Side-chain chemistry at a nanobody interface with SixA

How does a protein grip a surface where acids, bases and hydrocarbon side chains lie close together? Covering any polar group means stripping away its water, and the new contacts have to repay that cost. This is the problem posed by a site made largely of loops and helices on SixA, a phosphohistidine phosphatase from Thiohalophilus. Our binder is a nanobody.

Here is the target: MTDKQLWLLRHARADAGDKGMDDTDRPLSHDGRDQATRLGQWLAQQDLRPGLIVSSPAVRARQTTELICRALGVDLNHIRYDPGLYLASRNELLGIIEGMTLPNSSVMLVGHNPGLEELLGWLCPEPLPRTQEGQLLTTANLARIRIADNATPAEGSGQLIDLIRADELA

Here is the starting design: QLQLVESGGGLVQAGGSMRLSCAASGTIDNYLVGWHRQAPGKQRELVAKILNGDILYDDSVKGRFTISRDNTKNTVYLQMNSLKVEDTAVYYCAAVDTIDESSRYWGQGTQVTVSS

Here is the predicted structure of the unmutated complex.
């Protein structure tokens, strides 16, 4: 039985947008694009690549994913988009994971809080790394989680490999 | 801090109808609002959610339940038709600020009991 990895990536910092703008259309801020680029470059330097990439179709998530793929040299046509990831709850995220065929050792989900943060805390036992302000998963944070092969994820069944915060990278 | 108060729960016979209301203490314009339910011994699960005109239903309730919102009253409704015994649960209203994404607010819950 080989372990598989679940990568949870919260999209990078987005513009607040103008009044009346659809939430799905809000793009990354300049700072958010810098966050995503730094994270992608770090992953490339570490030779860390996910096997499957599934992203929320919200513009801020798409742009985050594209910047990371560009840094990794991954063809953008390999990104899959799932509307179910848009502002998904923990249980919606679990449903998406259970419905996937995991083709390789890892899958990266790019999405939104609070669902991603709730899923991380549900999968991985305490203690979990938090910022000084007590936050678990801020923008452009990537949690890599080891889960058992051929098993539906259960509460407490994940092992946090690491949590990478773009704002802490050079 | 946004406060949510559910009302409208109670006892109903299978095949019947019931309408739940979730009143918010402030504007919900930028909030994704949803109904969740928790049956005894089960995890809390999504029933339906709404952001502006975008609506998502859990498959188990499609065609039977309707979520709607009235932003002028800061209220979200769940109309439940063709109720089944398996719909018995505590129903919770929840709201997420779409700009901040850091806060999920919950109501106290309202019991819905469907008798056969």
């Amino acid at each position: 039985m080989t372990d598989k990895q679940l990568w949870l990536l919260r999209h990078a910092r987005a513009d607040a947008g103008d009044k009346g703008m659809d939430d799905t259309d809000r793009p990354l801020s300049h700072d958010g694009r810098d966050q995503a680029t730094r994270l992608g470059q770090w992953l490339a330097q570490q030779d860390l690549r996910p096997g499957l990439i599934v992203s929320s179709p919200a513009v801020r998530a798409r742009q985050t994913t594209e910047l990371i793929c560009r840094a990794l040299g991954v063809d953008l046509n390999h990104i899959r988009y799932d509307p179910g990831l848009y502002l998904a709850s923990r249980n919606e995220l679990l449903g998406i994971i259970e419905g996937m065929t995991l083709p390789n050792s890892s899958v990266m989900l790019v999405g939104h809080n609070p669902g991603l943060e709730e899923l991380l805390g549900w999968l991985c036992p305490e203690p979990l790394p938090r910022t000084q302000e007590g936050q678990l998963l801020t923008t452009a944070n990537l949690a890599r989680i080891r889960i058992a092969d051929n098993a539906t994820p259960a509460e407490g069944s994940g092992q946090l490999i690491d949590l990478i915060r773009a704002d802490e990278l050079a | 801090q946004l406060q949510l108060v559910e009302s409208g729960g109670g006892l109903v016979q299978a095949g019947g109808s019931m309408r739940l209301s979730c009143a918010a203490s402030g504007t919900i314009d930028n909030y994704l609002v949803g109904w969740h339910r928790q049956a005894p011994g089960k995890q809390r699960e999504l029933v339906a959610k709404i952001l502006n005109g975008d609506i998502l239903y859990d498959d188990s309730v499609k065609g039977r339940f309707t979520i709607s919102r009235d932003n002028t009253k800061n209220t979200v409704y769940l109309q439940m038709n063709s109720l089944k015994v398996e719909d018995t649960a505590v129903y919770y209203c929840a709201a997420v600020d779409t700009i901040d994404e850091s806060s999920r607010y919950w109501g106290q819950g309202t019991q819905v009991t469907v008798s056969s």

All structures here are computed, and every statement about binding is a prediction drawn from them, with nothing measured. Residues are numbered sequentially along each chain, without antibody conventions. Each round compares one change with the working design, the best so far.

We begin with V96D, in the binder's CDR3 loop, and predicted binding is sharply reduced. Valine rests against the target's P114, whereas the aspartate variant cannot be placed reliably on SixA. The likely cost is putting a charge against a nonpolar proline ring. We keep valine.

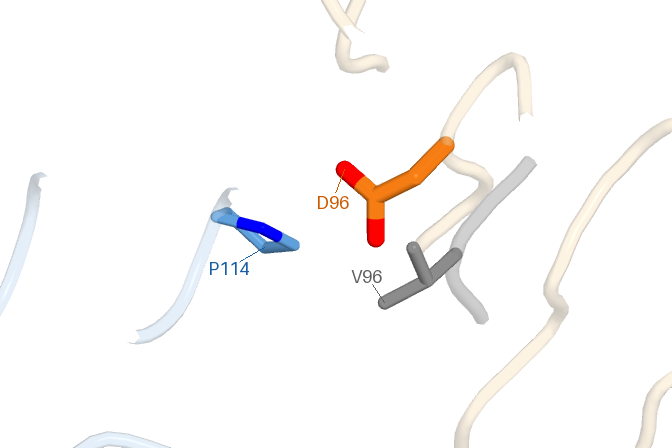
V96D beside target P114, with the old side chain in gray, the new one in orange and the target residue in blue. These views use one predicted model apiece and draw its polar contacts as dashes; the description keeps to bonds found in a majority of the models.

In CDR1, L32V reduces predicted binding. Leucine lies against the target's L87, and with valine the model settles on no dependable arrangement. A shorter side chain may simply fall short of that hydrophobic partner, and leucine stays.

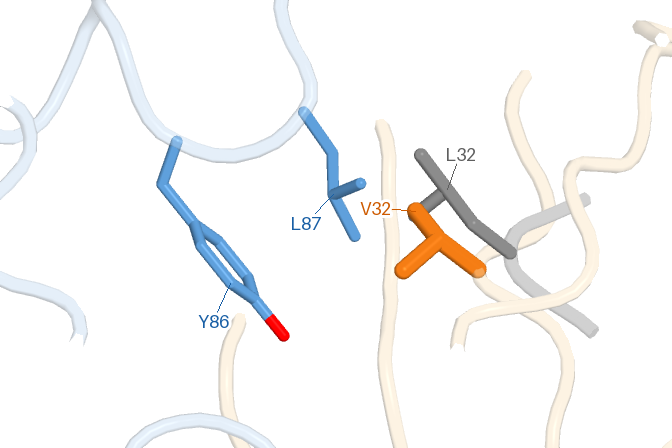
L32V with target residues Y86 and L87.

Back in CDR3, T98H leaves predicted binding greatly reduced. Threonine fits against the target's D23 and L87, while its backbone hydrogen-bonds to target R26. The histidine variant gives no trustworthy structure, so we can only infer that its ring is too bulky here. We set it aside.

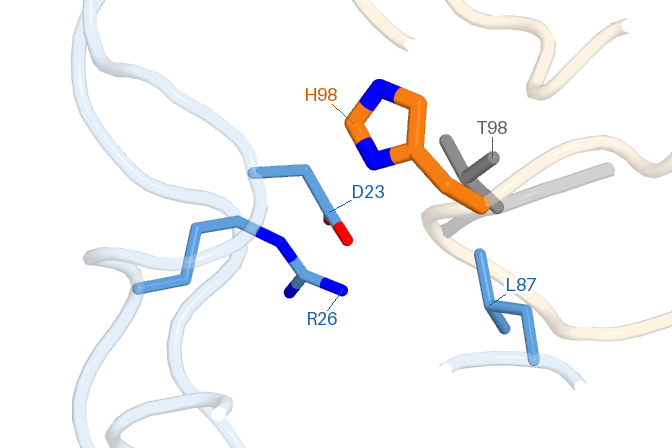
T98H among target residues D23, R26 and L87.

Next door, with I99L, predicted binding is essentially unchanged. Both isomers lean on the target's R26, which seems indifferent to where the chain branches. The working design retains isoleucine.

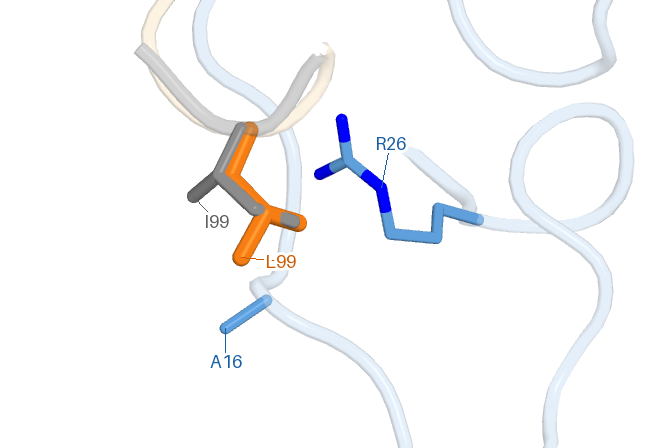
I99L near target residues A16 and R26.

Now take E101I, also in CDR3: predicted binding is sharply reduced. The glutamate forms salt bridges with the target's R10 and R60, and hydrogen bonds with its H11, H112 and the backbone of N113. It also lies against target L87. Such a pocket is well suited to an anion. Isoleucine can make none of those polar interactions, which probably explains why no convincing complex emerges. Glutamate stays.

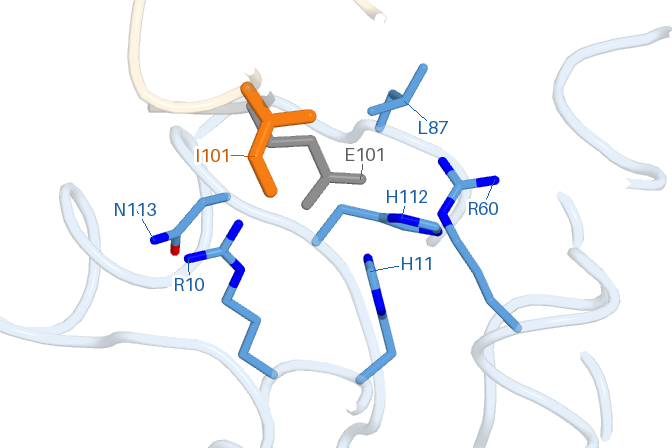
E101I laid onto the earlier design's pose, with target R10, H11, R60, L87, H112 and N113.

With T98S, predicted binding is improved. Serine gives up threonine's contact with target L87, but still touches target D23 and now hydrogen-bonds to it. The backbone bond to target R26 survives. Losing the methyl group may free the hydroxyl to face the aspartate, and a cramped, polar spot would also fit the histidine result. S98 enters the working design.

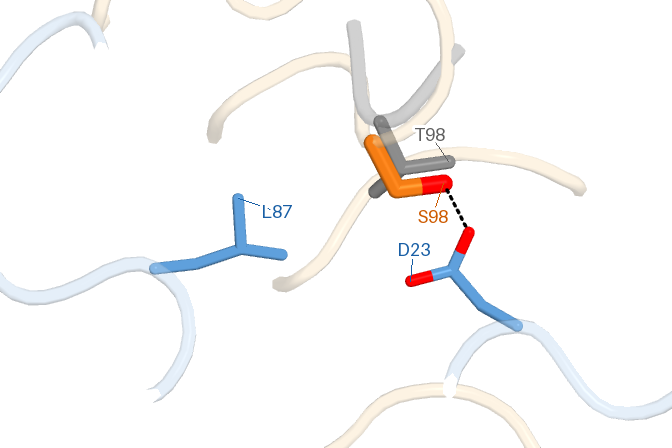
T98S with target residues D23 and L87.

The next round is L32G, and predicted binding is reduced. In the working design, leucine covers the target's Y86 and L87, which glycine hardly reaches. Contacts shift elsewhere too: binder K49, L51 and N52 pick up target G84, P83 and D22, respectively, while binder L51 leaves target D23 and binder V96 leaves target P114. Together with valine, this suggests that position 32 needs hydrophobic reach. We keep leucine.

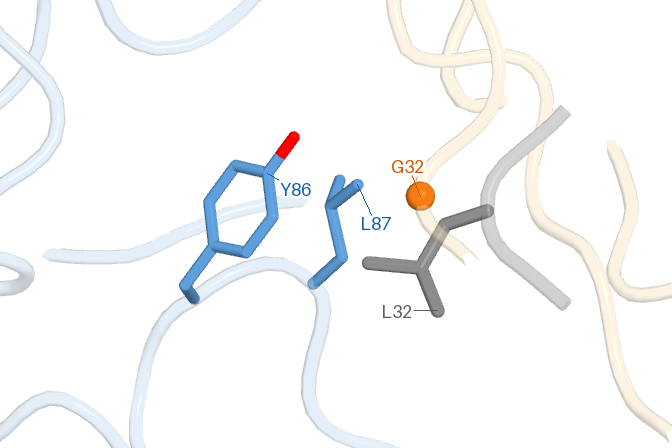
L32G beside target residues Y86 and L87.

D100K reverses a charge in CDR3, and it improves predicted binding. Both the aspartate and the lysine only graze the target's R10, so direct contacts do not explain the gain. K100 is carried forward.

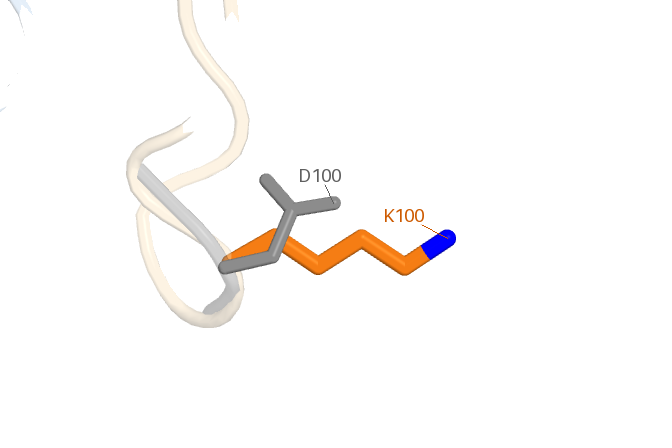
D100K, with no target residue close enough to be drawn.

For E101Y, predicted binding is greatly reduced. The glutamate's network with the target's arginines and histidines gives way to a complex that cannot be modelled with confidence. Tyrosine can hydrogen-bond, but it is large and neutral. Since isoleucine fares similarly, the pocket appears to want a compact negative charge, and glutamate remains.

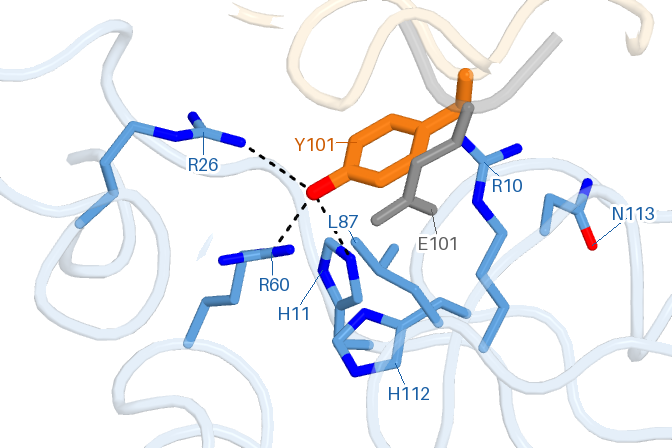
E101Y with target R10, H11, R26, R60, L87, H112 and N113.

I99Y reduces predicted binding. At this stage isoleucine only brushes the target's D23 and R26. Tyrosine lies against target A16 and R26 and hydrogen-bonds to the A16 backbone, so the contacts alone would not suggest a loss. Perhaps the ring costs more to accommodate than isoleucine or leucine does. Isoleucine stays.

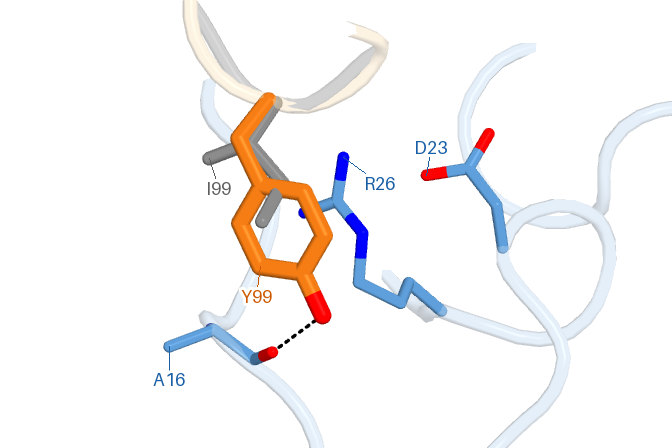
I99Y near target residues A16, D23 and R26.

Turning to CDR2, we have D54F, and predicted binding is greatly improved. Aspartate offers a hydrogen bond to the target's T24, whereas phenylalanine spreads across its T24, P83 and Y86. Nearby, binder N52 gains contact with target D22 and a hydrogen bond to the backbone of target D23, while binder L51 loses touch with target Y86. A threonine, a proline and a tyrosine present plenty of nonpolar surface, and an aromatic ring plausibly covers it without the cost of dehydrating a carboxylate. F54 joins the working design.

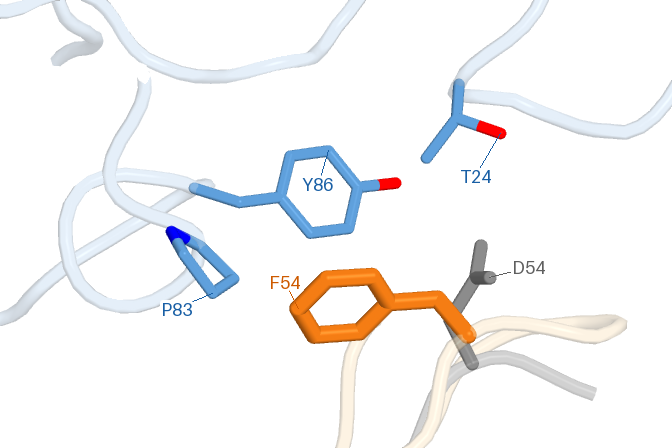
D54F with target residues T24, P83 and Y86.

In the same loop, N52S leaves predicted binding about the same. Serine still touches the target's D22 but lacks asparagine's hydrogen bond to the D23 backbone. That bond seems to be worth little on balance, perhaps because water can replace it. We continue with asparagine.

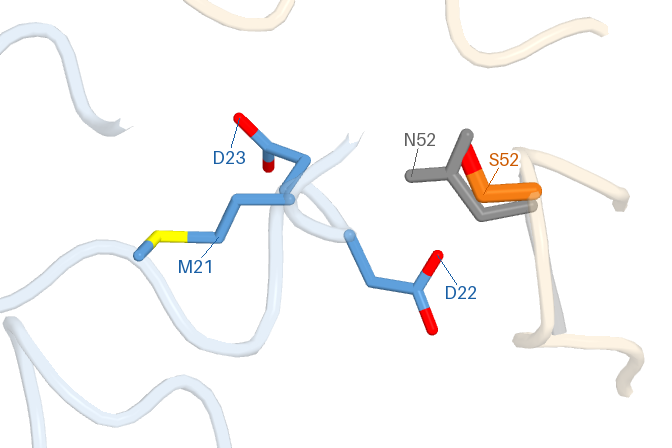
N52S near target residues M21, D22 and D23.

With S102L in CDR3, predicted binding is effectively unchanged. Serine and leucine each make only glancing contact with the target's P114, so the added hydrocarbon apparently finds little to cover. Serine is retained.

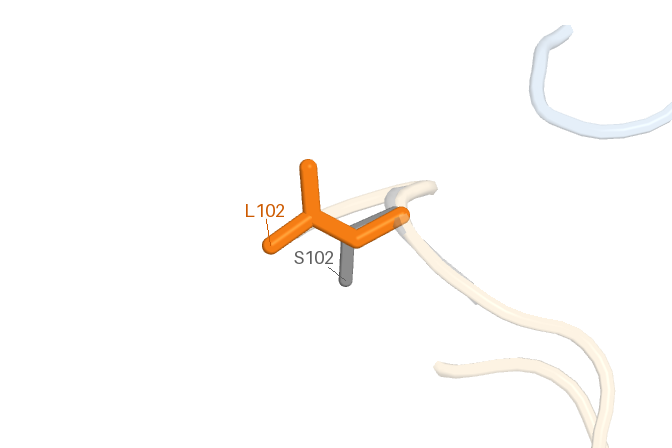
S102L, with no target residue near enough to be shown.

Then comes N52D, and predicted binding holds roughly steady. Aspartate preserves the contact with target D22 and the hydrogen bond to the backbone of target D23, while bringing its negative charge close to that of D22. Solvent may screen the repulsion. This position tolerates all three small polar residues, and N52 stays.

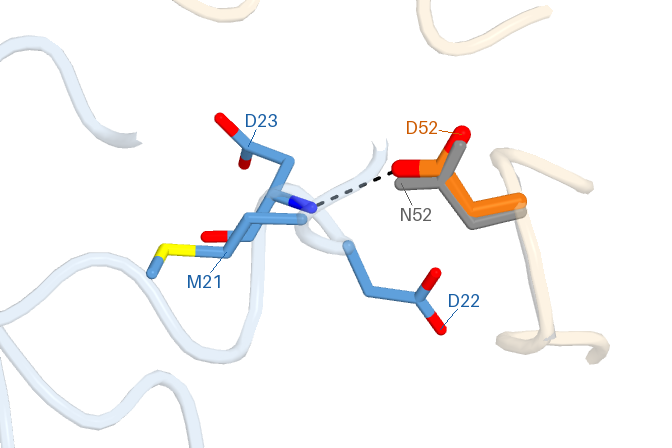
N52D alongside target residues M21, D22 and D23.

L51R, also in CDR2, leaves predicted binding essentially unchanged. Arginine touches the target's D23, as leucine does, and adds a salt bridge to it, while binder N52 loses its bond to the D23 backbone. The new ion pair may only just repay the water it displaces. Leucine remains.

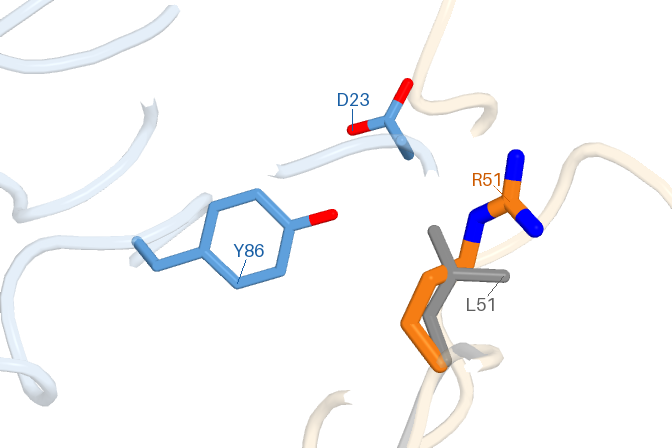
L51R with target residues D23 and Y86.

With F54I, predicted binding is reduced. Isoleucine still meets the target's T24 and Y86 but misses its P83, and binder N52 again loses its hydrogen bond to target D23. Since that bond disappears without penalty in other rounds, poorer coverage of the patch is the likelier cause. We keep phenylalanine.

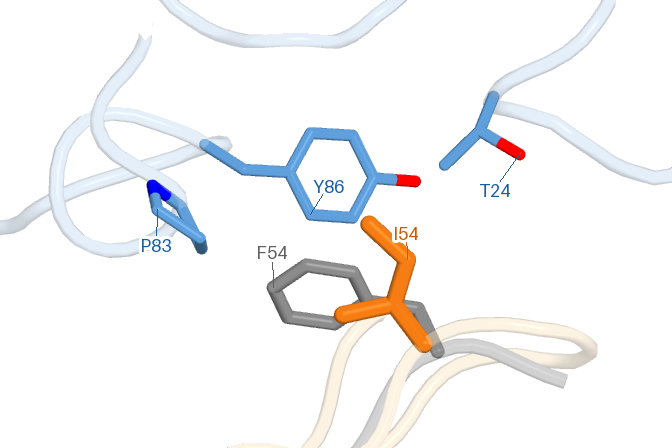
F54I beside target residues T24, P83 and Y86.

The best design of the series is therefore D54F + T98S + D100K. Its interface is modelled with confidence, and its predicted binding is greatly improved over the start.

Here is its sequence: QLQLVESGGGLVQAGGSMRLSCAASGTIDNYLVGWHRQAPGKQRELVAKILNGFILYDDSVKGRFTISRDNTKNTVYLQMNSLKVEDTAVYYCAAVDSIKESSRYWGQGTQVTVSS

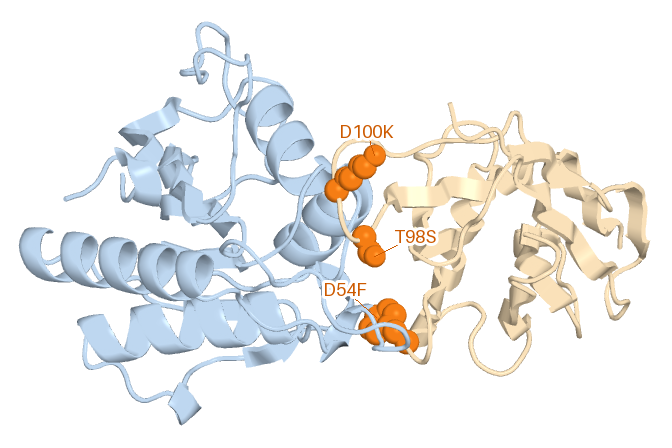
The whole final complex, with SixA in pale blue, the nanobody in pale orange and the side chains that differ from the start as orange spheres.

So what does SixA want from a binder? The predictions favor a glutamate at binder position 101, reaching into the target's arginine and histidine pocket. They favor nonpolar cover elsewhere: an aromatic ring at 54 over target T24, P83 and Y86, leucine at 32 against target Y86 and L87, and valine at 96 against target L87 and P114. At 98 they favor a small hydroxyl that can bond to target D23, and at 100 lysine over aspartate, for reasons the contacts leave open. Binder K49 also forms a salt bridge with target E92, though no round tests its worth.

The same predictions argue against a neutral replacement at 101, an acid at 96 or 54, a ring at 98 or 99, and a smaller side chain at 32 or 54. Positions 51, 52 and 102 tolerate the changes tried without gaining from them. An extra hydrogen bond or salt bridge does not by itself improve predicted binding, so weigh each one against the space it takes and the water it displaces.